# Design review: a nanobody against a Legionella DUF4332 protein

The target is a DUF4332 domain-containing protein from Legionella.

Target sequence, possibly a single domain of the protein: MYKLSQLESIGVKFRELLQKAGIEDQEQLLAACSQRSGRQALAKETGINPKLILKWTQQADLARINGIGEEYAELLEFSGVDSVQTLAQFTPEKLFQTMLQVNEQANLVRAMPSMTKIESWIEQAQTLPSMLE

Starting nanobody, numbered sequentially rather than by an antibody scheme: QVQLQESGGGLVQPGGSLRLSCAASGFISGLVYMSWVRQAPGEGREWVSSITLKSGTKYYDDSVKGRFTIARDNVKNTLYLLMDSLKSDDTAVYYCTTLIQLSGGRLLEEVWGQGTQVTVSS

Co-folded model of the target and the binder:
Amino acid sequence: MYKLSQLESIGVKFRELLQKAGIEDQEQLLAACSQRSGRQALAKETGINPKLILKWTQQADLARINGIGEEYAELLEFSGVDSVQTLAQFTPEKLFQTMLQVNEQANLVRAMPSMTKIESWIEQAQTLPSMLE
Amino acid sequence: QVQLQESGGGLVQPGGSLRLSCAASGFISGLVYMSWVRQAPGEGREWVSSITLKSGTKYYDDSVKGRFTIARDNVKNTLYLLMDSLKSDDTAVYYCTTLIQLSGGRLLEEVWGQGTQVTVSS
């Protein structure tokens, strides 16, 4: 599991608010925010927009997958992959083709990931427990 | 809305060649890519190759790289797959497929042709 600072979308001010609420890494963020009620409670305690907390929780969930990297994370998000559970439901060819459709329109990456890399991501997602609801 | 129709399959000996075609019709101006996907008896679907329609970038599965060539004729709206050095493992039904955006822009729907049989046997 990664420190909150490894999620580039969480700025220093927000990390400090989360740390004051007892959340210091992605594992703690996932544990606290896996369900809507936890996200709403954290939002109330910290004053942070619950939609932003959901986005960070989704990023923390996907960070459990090795090899995605920052390069492909945005492309996956735009392709509709917002959790490990969602990733696990794709077939490799469907994910590749969806990402290709998105990238041709949005130009998010210079080169598509290999089929081997996509297969690895999906296999990992299928072995990991579902956490985000 | 978009229709895809494959042709050019057949029976061929190992080491032989075939050219598959896929005619696209309907509202085709919004298509972003086209793909070949194959399915052998009792197996799942296996992606073979894709081409992007704007940039012309070609992608191949490692198992066919160097033997298969994907190409598109933008005037005829026809996708091709040139298959050389065919092996028995290439025996499958070959489908042409794409994604279309439904009205409203947020949903993607798969479009598949009927498939064309390629059989490689000694």

Every structure and outcome here comes from a computed prediction of the interface, and none from measurement.

## CDR3 near target Gln101

The first mutant carries L99F in the binder's CDR3 and is strongly disfavored by the calculation. In the starting design, binder Leu99 rests against target Gln101. With phenylalanine there, the nanobody cannot be placed reliably on the target. The rigid, larger ring may not fit where leucine does, though there is no dependable structure to confirm a clash. The starting design remains the incumbent, the best design so far and the parent of the next mutant.

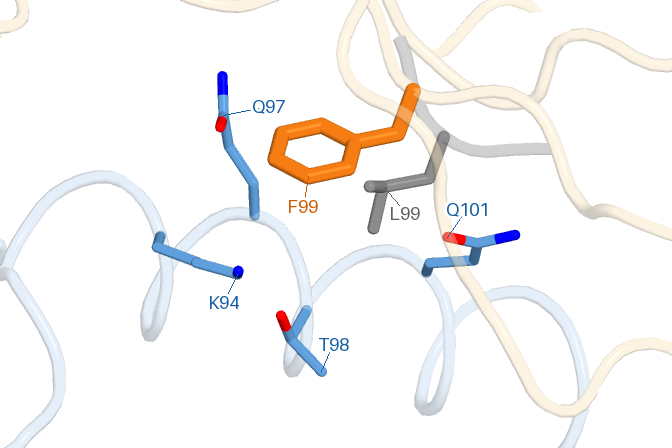
L99F beside target Lys94, Gln97, Thr98 and Gln101, with the old side chain in gray, the new one in orange and target residues in blue. Only one of the repeated predictions is pictured each time, with dashes for its possible hydrogen bonds; only those that persist from model to model count as bonds in the text.

## CDR2 and the patch around target Phe96

The calculation strongly disfavors Y59I, a replacement in CDR2. Binder Tyr59 lies on a hydrophobic patch formed by target Phe96, Leu100 and Met112, and the mutant yields no trustworthy complex. Isoleucine is hydrophobic too, so the patch seems to need something more, perhaps the reach and flat face of a ring.

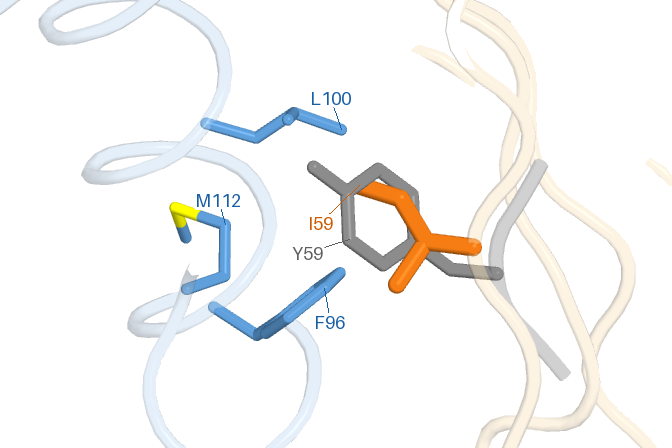
Y59I with target Phe96, Leu100 and Met112.

Y59T puts threonine at the same position and is also heavily disfavored. Threonine retains a hydroxyl, but on a short, branched side chain that probably cannot span target Phe96, Leu100 and Met112 as tyrosine does. The binding arrangement becomes uncertain, and the incumbent keeps Tyr59.

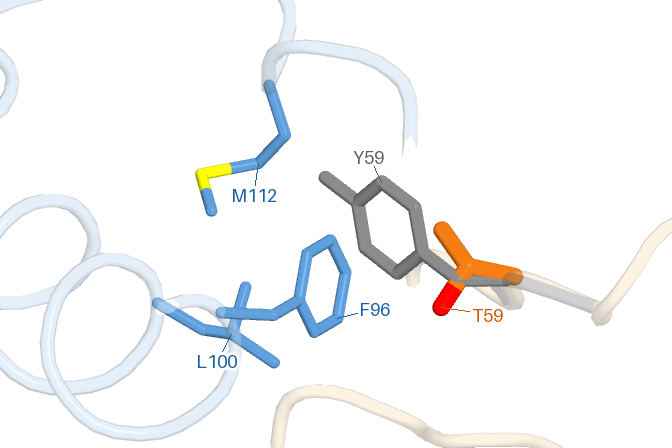
Y59T laid onto the earlier design's pose, beside target Phe96, Leu100 and Met112.

## The loops around target Leu100, Gln101 and Glu104

A mutant combining V32N in CDR1 with L99V and G105T in CDR3 is disfavored by a wide margin. In the incumbent, binder Val32 touches target Gln101 and Glu104, binder Leu99 meets the same glutamine, and binder Gly105 has no lasting contact. The replacements make one nonpolar contact polar, shorten another and restrict a flexible backbone position. No reliable complex emerges, and the loss cannot be assigned to any one of them.

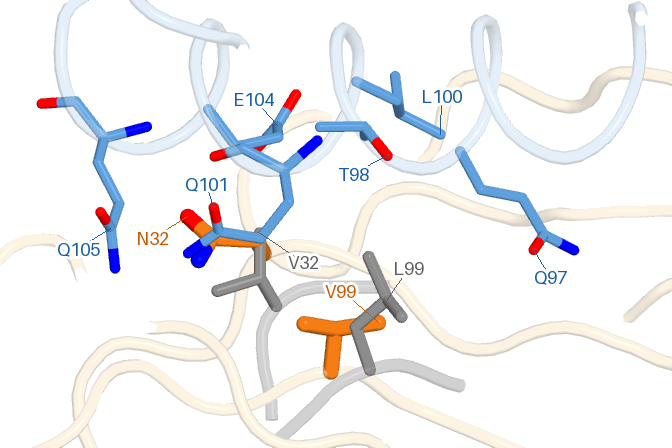
V32N and L99V among target Gln97, Thr98, Leu100, Gln101, Glu104 and Gln105.

S55I, in CDR2, is strongly disfavored by the calculation. Binder Ser55 only grazes target Glu104, yet the mutant has no well-defined placement. So light a contact does not explain so large an effect. One possibility is that a bulky, branched hydrocarbon suits neither the local loop shape nor the nearby carboxylate.

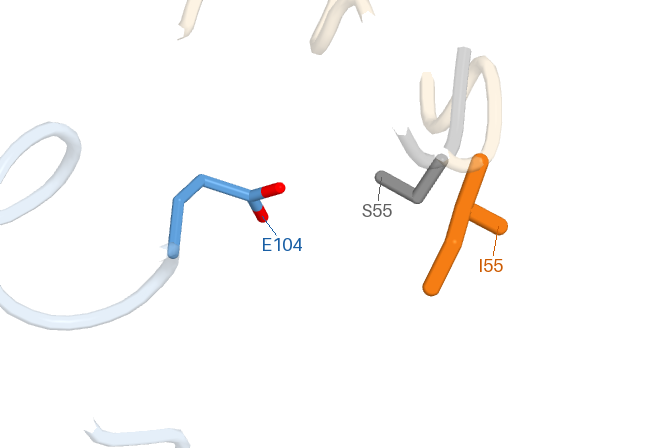
S55I next to target Glu104.

With Y59K, the calculation again comes down heavily against the mutant. Lysine has the length that isoleucine and threonine lack, but it brings a flexible chain and a positive charge to where binder Tyr59 covers the nonpolar target residues Phe96, Leu100 and Met112. Losing the ring is a plausible common cause, although the model is too uncertain to show new contacts. The starting design is still the incumbent.

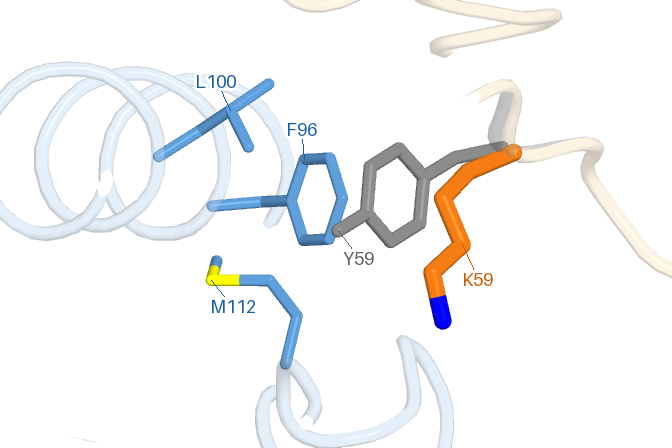
Y59K superimposed on the earlier design's pose, with target Phe96, Leu100 and Met112.

## CDR3 and CDR1 along the target helix

L108F, in CDR3, is favored by the calculation. Binder Leu108 contacts target Gln101, whereas Phe108 keeps that contact and also reaches target Thr98, about one helical turn away. The broader ring probably covers more of the helix surface, where even polar residues offer methyl and methylene groups to pack against. This mutant becomes the incumbent, and Phe108 is carried forward.

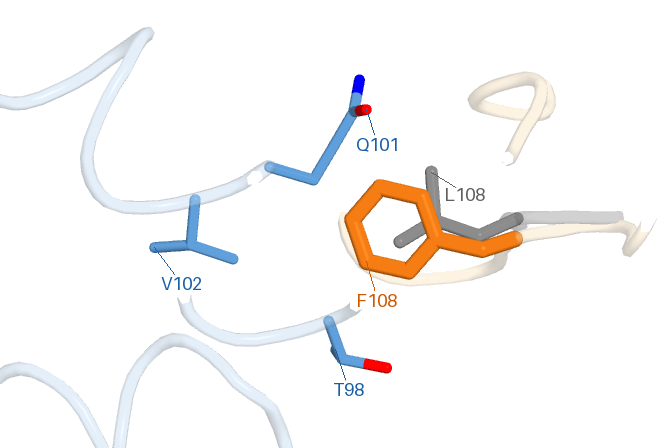
L108F against target Thr98, Gln101 and Val102.

Against this new incumbent, the CDR1 replacement V32I is disfavored. Binder Ile32 touches target Gln101 and Glu104 just as valine does, so the contacts offer no explanation. The added carbon finds no new partner, and Val32 stays.

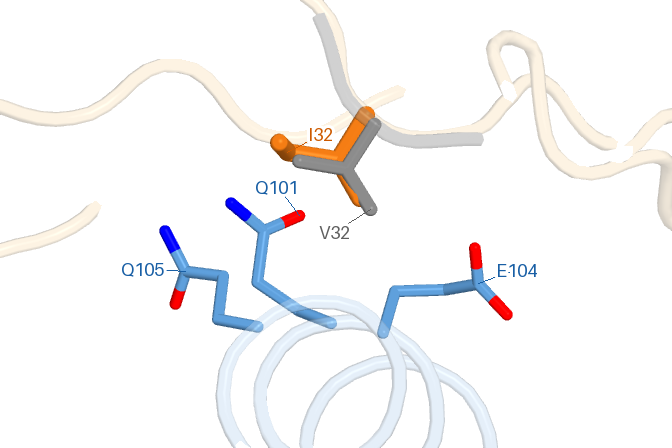
V32I with target Gln101, Glu104 and Gln105.

The calculation favors Y33T, at the neighboring CDR1 position. Binder Tyr33 lies across target Gln97, Leu100 and Gln101. Threonine gives up Gln97, stays against the other two and adds a hydrogen bond to Gln101. Elsewhere, binder Val32 now reaches target Gln105, binder Ser35 settles against target Gln97, and binder Arg106 forms a salt bridge with target Glu77.

These scattered gains suggest that removing the large ring lets the nanobody sit more snugly on the helix, while the short side chain places a hydroxyl within reach of the glutamine amide. The incumbent now carries Y33T and L108F.

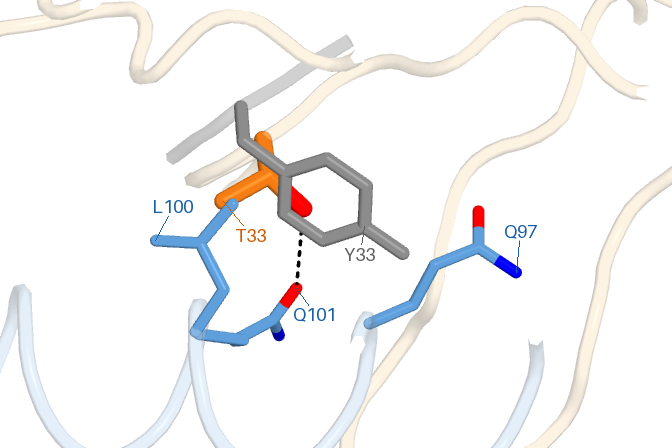
Y33T beside target Gln97, Leu100 and Gln101.

## CDR2 at target Glu104

The S55Y mutant is disfavored by the calculation. In the current incumbent, binder Ser55 hydrogen-bonds to target Glu104 through both its backbone and its side chain. Tyrosine preserves the backbone bond but exchanges the side-chain bond for packing. Farther off, binder Thr33 loses its packing against target Gln101, while target Gln97 loses its packing with binder Ser35 and its hydrogen bond with binder Thr97. The bulkier residue may nudge the nanobody out of its close fit, and serine is retained.

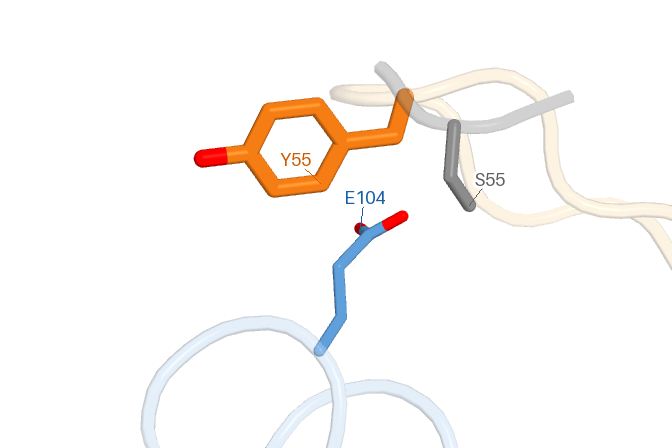
S55Y next to target Glu104.

T52R, also in CDR2, is strongly disfavored. Binder Thr52 nestles against target Leu100 and Glu104. Arginine could in principle pair with the glutamate, but the prediction finds no convincing way to dock this mutant. The site may simply be too tight for so long a side chain, whatever its charge.

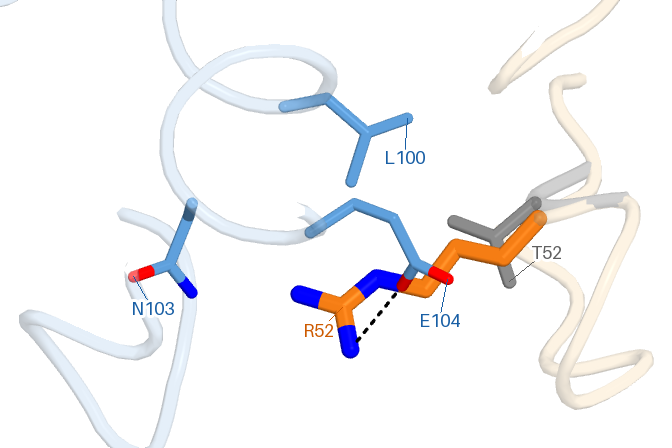
T52R with target Leu100, Asn103 and Glu104.

## CDR3 near target Glu77 and Phe78

The calculation is essentially indifferent to R106S. Binder Arg106 leans on target Glu77 and Phe78 and makes a salt bridge with the glutamate, whereas serine merely brushes target Phe78, Ser79 and Gly80. The salt bridge therefore seems to add little, as often happens when water competes for both charges. The incumbent is unchanged.

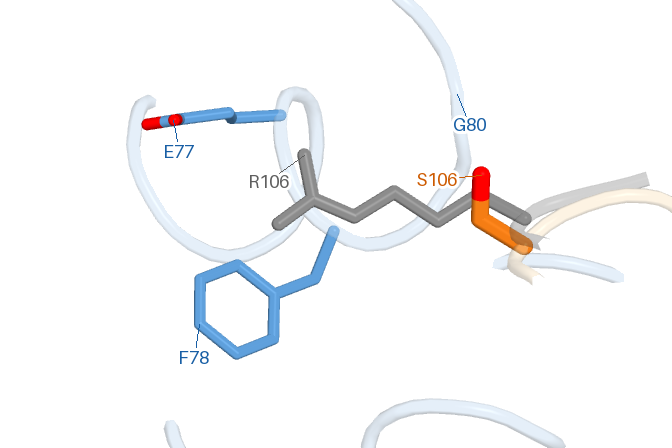
R106S near target Glu77, Phe78 and Gly80.

R106N is likewise neither favored nor disfavored. Binder Asn106 stays against target Phe78 but loses the contact and charge pairing with target Glu77. Together with the serine mutant, this suggests that the position needs neither length nor positive charge. With nothing gained, the incumbent keeps Arg106.

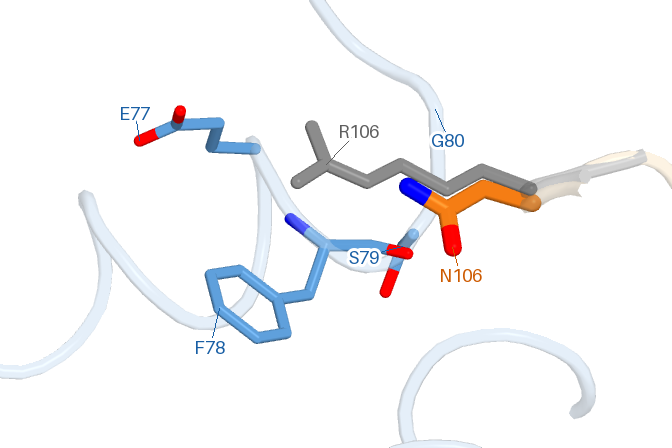
R106N near target Glu77, Phe78, Ser79 and Gly80.

## CDR1 and CDR2 along target Gln97 to Gln105

Made together, T33N and S35H in CDR1 and S55N in CDR2 are strongly disfavored by the calculation. Binder Asn33 still touches target Leu100 but loses threonine's packing and hydrogen bond with target Gln101. Binder His35 touches target Gln97 without serine's hydrogen bond, and binder Asn55 lets go of target Glu104. The contact of binder Val32 with target Gln105 and the binder Arg106 salt bridge also vanish, as does a presumably unfavorable approach of binder Glu110 to target Glu93.

All the new side chains can form hydrogen bonds, so polarity alone appears insufficient without suitable length and geometry. Their individual shares in the loss are unknown.

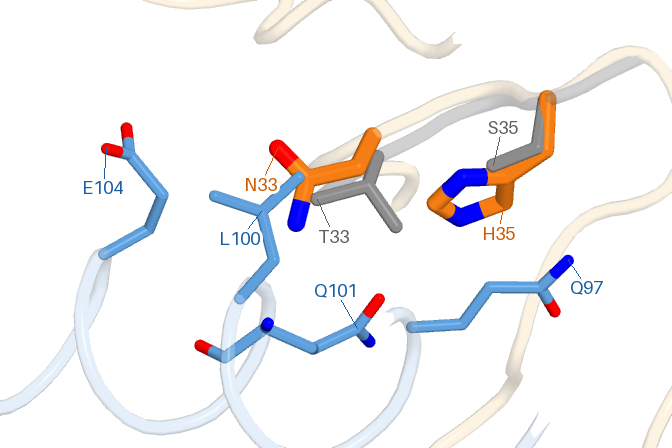
T33N and S35H with target Gln97, Leu100, Gln101 and Glu104.

V32N, now on its own, is disfavored. Binder Val32 spans target Gln101, Glu104 and Gln105, while asparagine keeps only Gln101. Binder Trp47, in the framework, also loses contact with target Glu93, and the salt bridge from binder Arg106 breaks. A nonpolar side chain probably fits the carbon-rich stems of these long target residues better than an amide does.

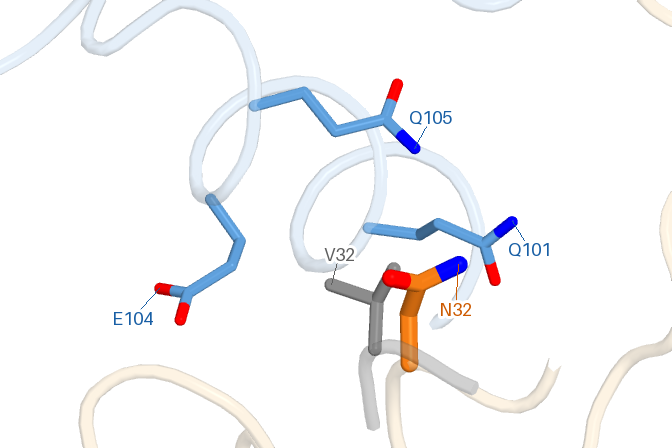
V32N beside target Gln101, Glu104 and Gln105.

## The hydrophobic patch and the adjoining helix face

The calculation heavily disfavors a mutant joining T52H and Y59Q in CDR2 with F108L in CDR3. In the incumbent, binder Thr52 meets target Leu100 and Glu104, binder Tyr59 covers the hydrophobic patch, and binder Phe108 lies over target Thr98, Gln101 and Val102. The mutant's placement is too doubtful to interpret. Enlarging position 52, removing the ring at 59 and undoing L108F could each contribute, but this combination does not separate them.

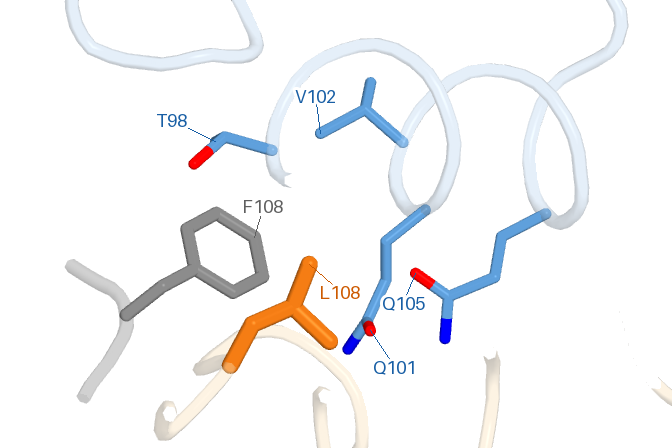
F108L laid onto the earlier design's pose, with target Thr98, Gln101, Val102 and Gln105.

Y59M is disfavored by a large margin. Binder Met59 reaches target Phe96, Leu100 and Met112, the same partners as tyrosine, but the rest of the interface shifts. Binder Val32 loses target Glu104 and Gln105, and binder Thr33 trades target Leu100 for Gln97. New hydrogen bonds, from binder Thr52 to target Glu104 and from binder Glu110 to the backbone of target Lys94, evidently do not compensate.

Every replacement tried at binder position 59 removes the aromatic ring, so its rigid shape may help set the nanobody's orientation. A role for the tyrosine hydroxyl cannot be excluded, since phenylalanine is untested.

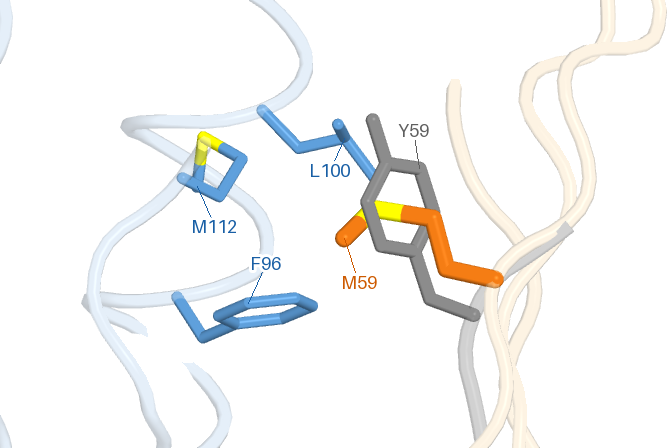
Y59M with target Phe96, Leu100 and Met112.

## CDR1 and CDR3 around target Gln101

The mutant with L31I and V32L in CDR1 and L99V in CDR3 is favored by the calculation and becomes the incumbent. Binder residue 31 has no persistent target contact before or after. Binder Leu32 retains valine's partners, target Gln101, Glu104 and Gln105. Binder Val99 gives up target Thr98 but keeps leucine's packing against target Gln97 and Gln101, along with the backbone hydrogen bond to Gln101.

The gains appear elsewhere. The backbone of binder Gly30 bonds to target Gln101, and binder Lys54 adds a backbone hydrogen bond and packing with target Glu104. In exchange, target Gln101 loses its hydrogen bond with binder Thr33 and its contact with binder Phe108, and binder Trp47 leaves target Glu93. The loops may be reseating on the helix, but no single replacement can take the credit. L99V also appears in a strongly disfavored mutant above, which shows how little a combination says about one member.

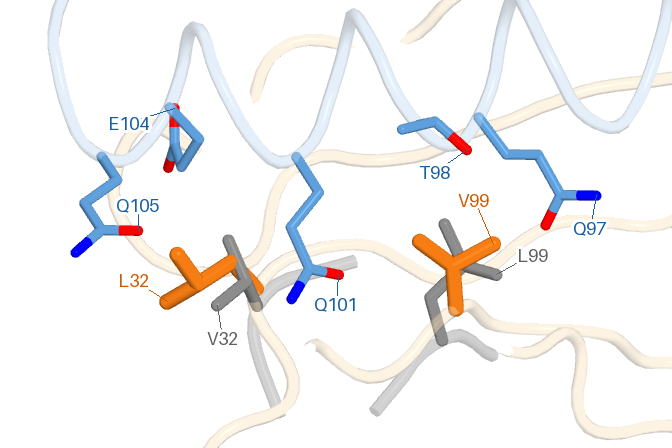
V32L and L99V among target Gln97, Thr98, Gln101, Glu104 and Gln105.

## The interface as a whole

The best design overall carries L31I, V32L, Y33T, L99V and L108F. The calculation strongly favors it over the starting nanobody and predicts its interface with confidence.

Final sequence: QVQLQESGGGLVQPGGSLRLSCAASGFISGILTMSWVRQAPGEGREWVSSITLKSGTKYYDDSVKGRFTIARDNVKNTLYLLMDSLKSDDTAVYYCTTVIQLSGGRLFEEVWGQGTQVTVSS

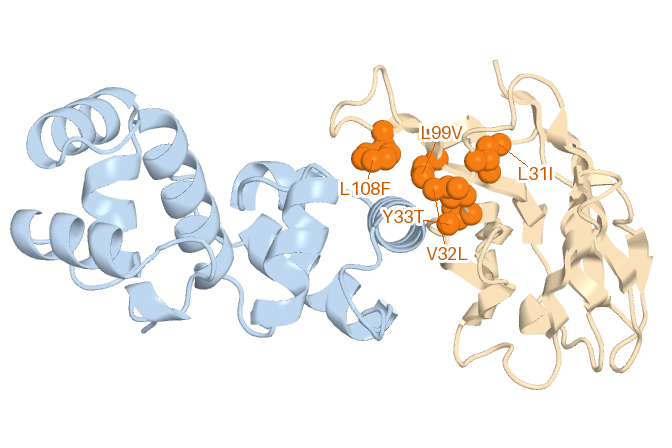
The whole final complex, with the target in pale blue, the binder in pale orange and side chains that differ from the start as orange spheres.

The predictions favor a binder that fits closely along the target helix bearing Gln97, Leu100, Gln101 and Glu104, with aromatic side chains on either flank. Binder Tyr59 covers target Phe96, Leu100 and Met112, supported by binder Trp47, never varied here, on target Phe96 and Met115. At binder position 108, phenylalanine is preferred to leucine and ends up against target Ser79, Thr98 and Val102.

Along the helix, the predictions favor small hydroxyl-bearing residues: binder Thr33 against target Leu100 and Gln101, and binder Thr52 and Ser55 at target Glu104. Binder Ser35, bonded to target Gln97, fits this pattern, though it is varied only in combination. Aliphatic residues suit binder positions 32 and 99, with leucine and valine respectively in the best combination. Binder position 106 is more permissive, accepting serine or asparagine about as well as arginine.

For predicted binding, the changes to avoid in the binder are a nonaromatic residue at 59, added bulk at 52, 55 or 99, and asparagine or isoleucine at 32. On this surface, the calculation appears to reward close fit and well-placed hydrogen bonds more than the prospect of a charge pair.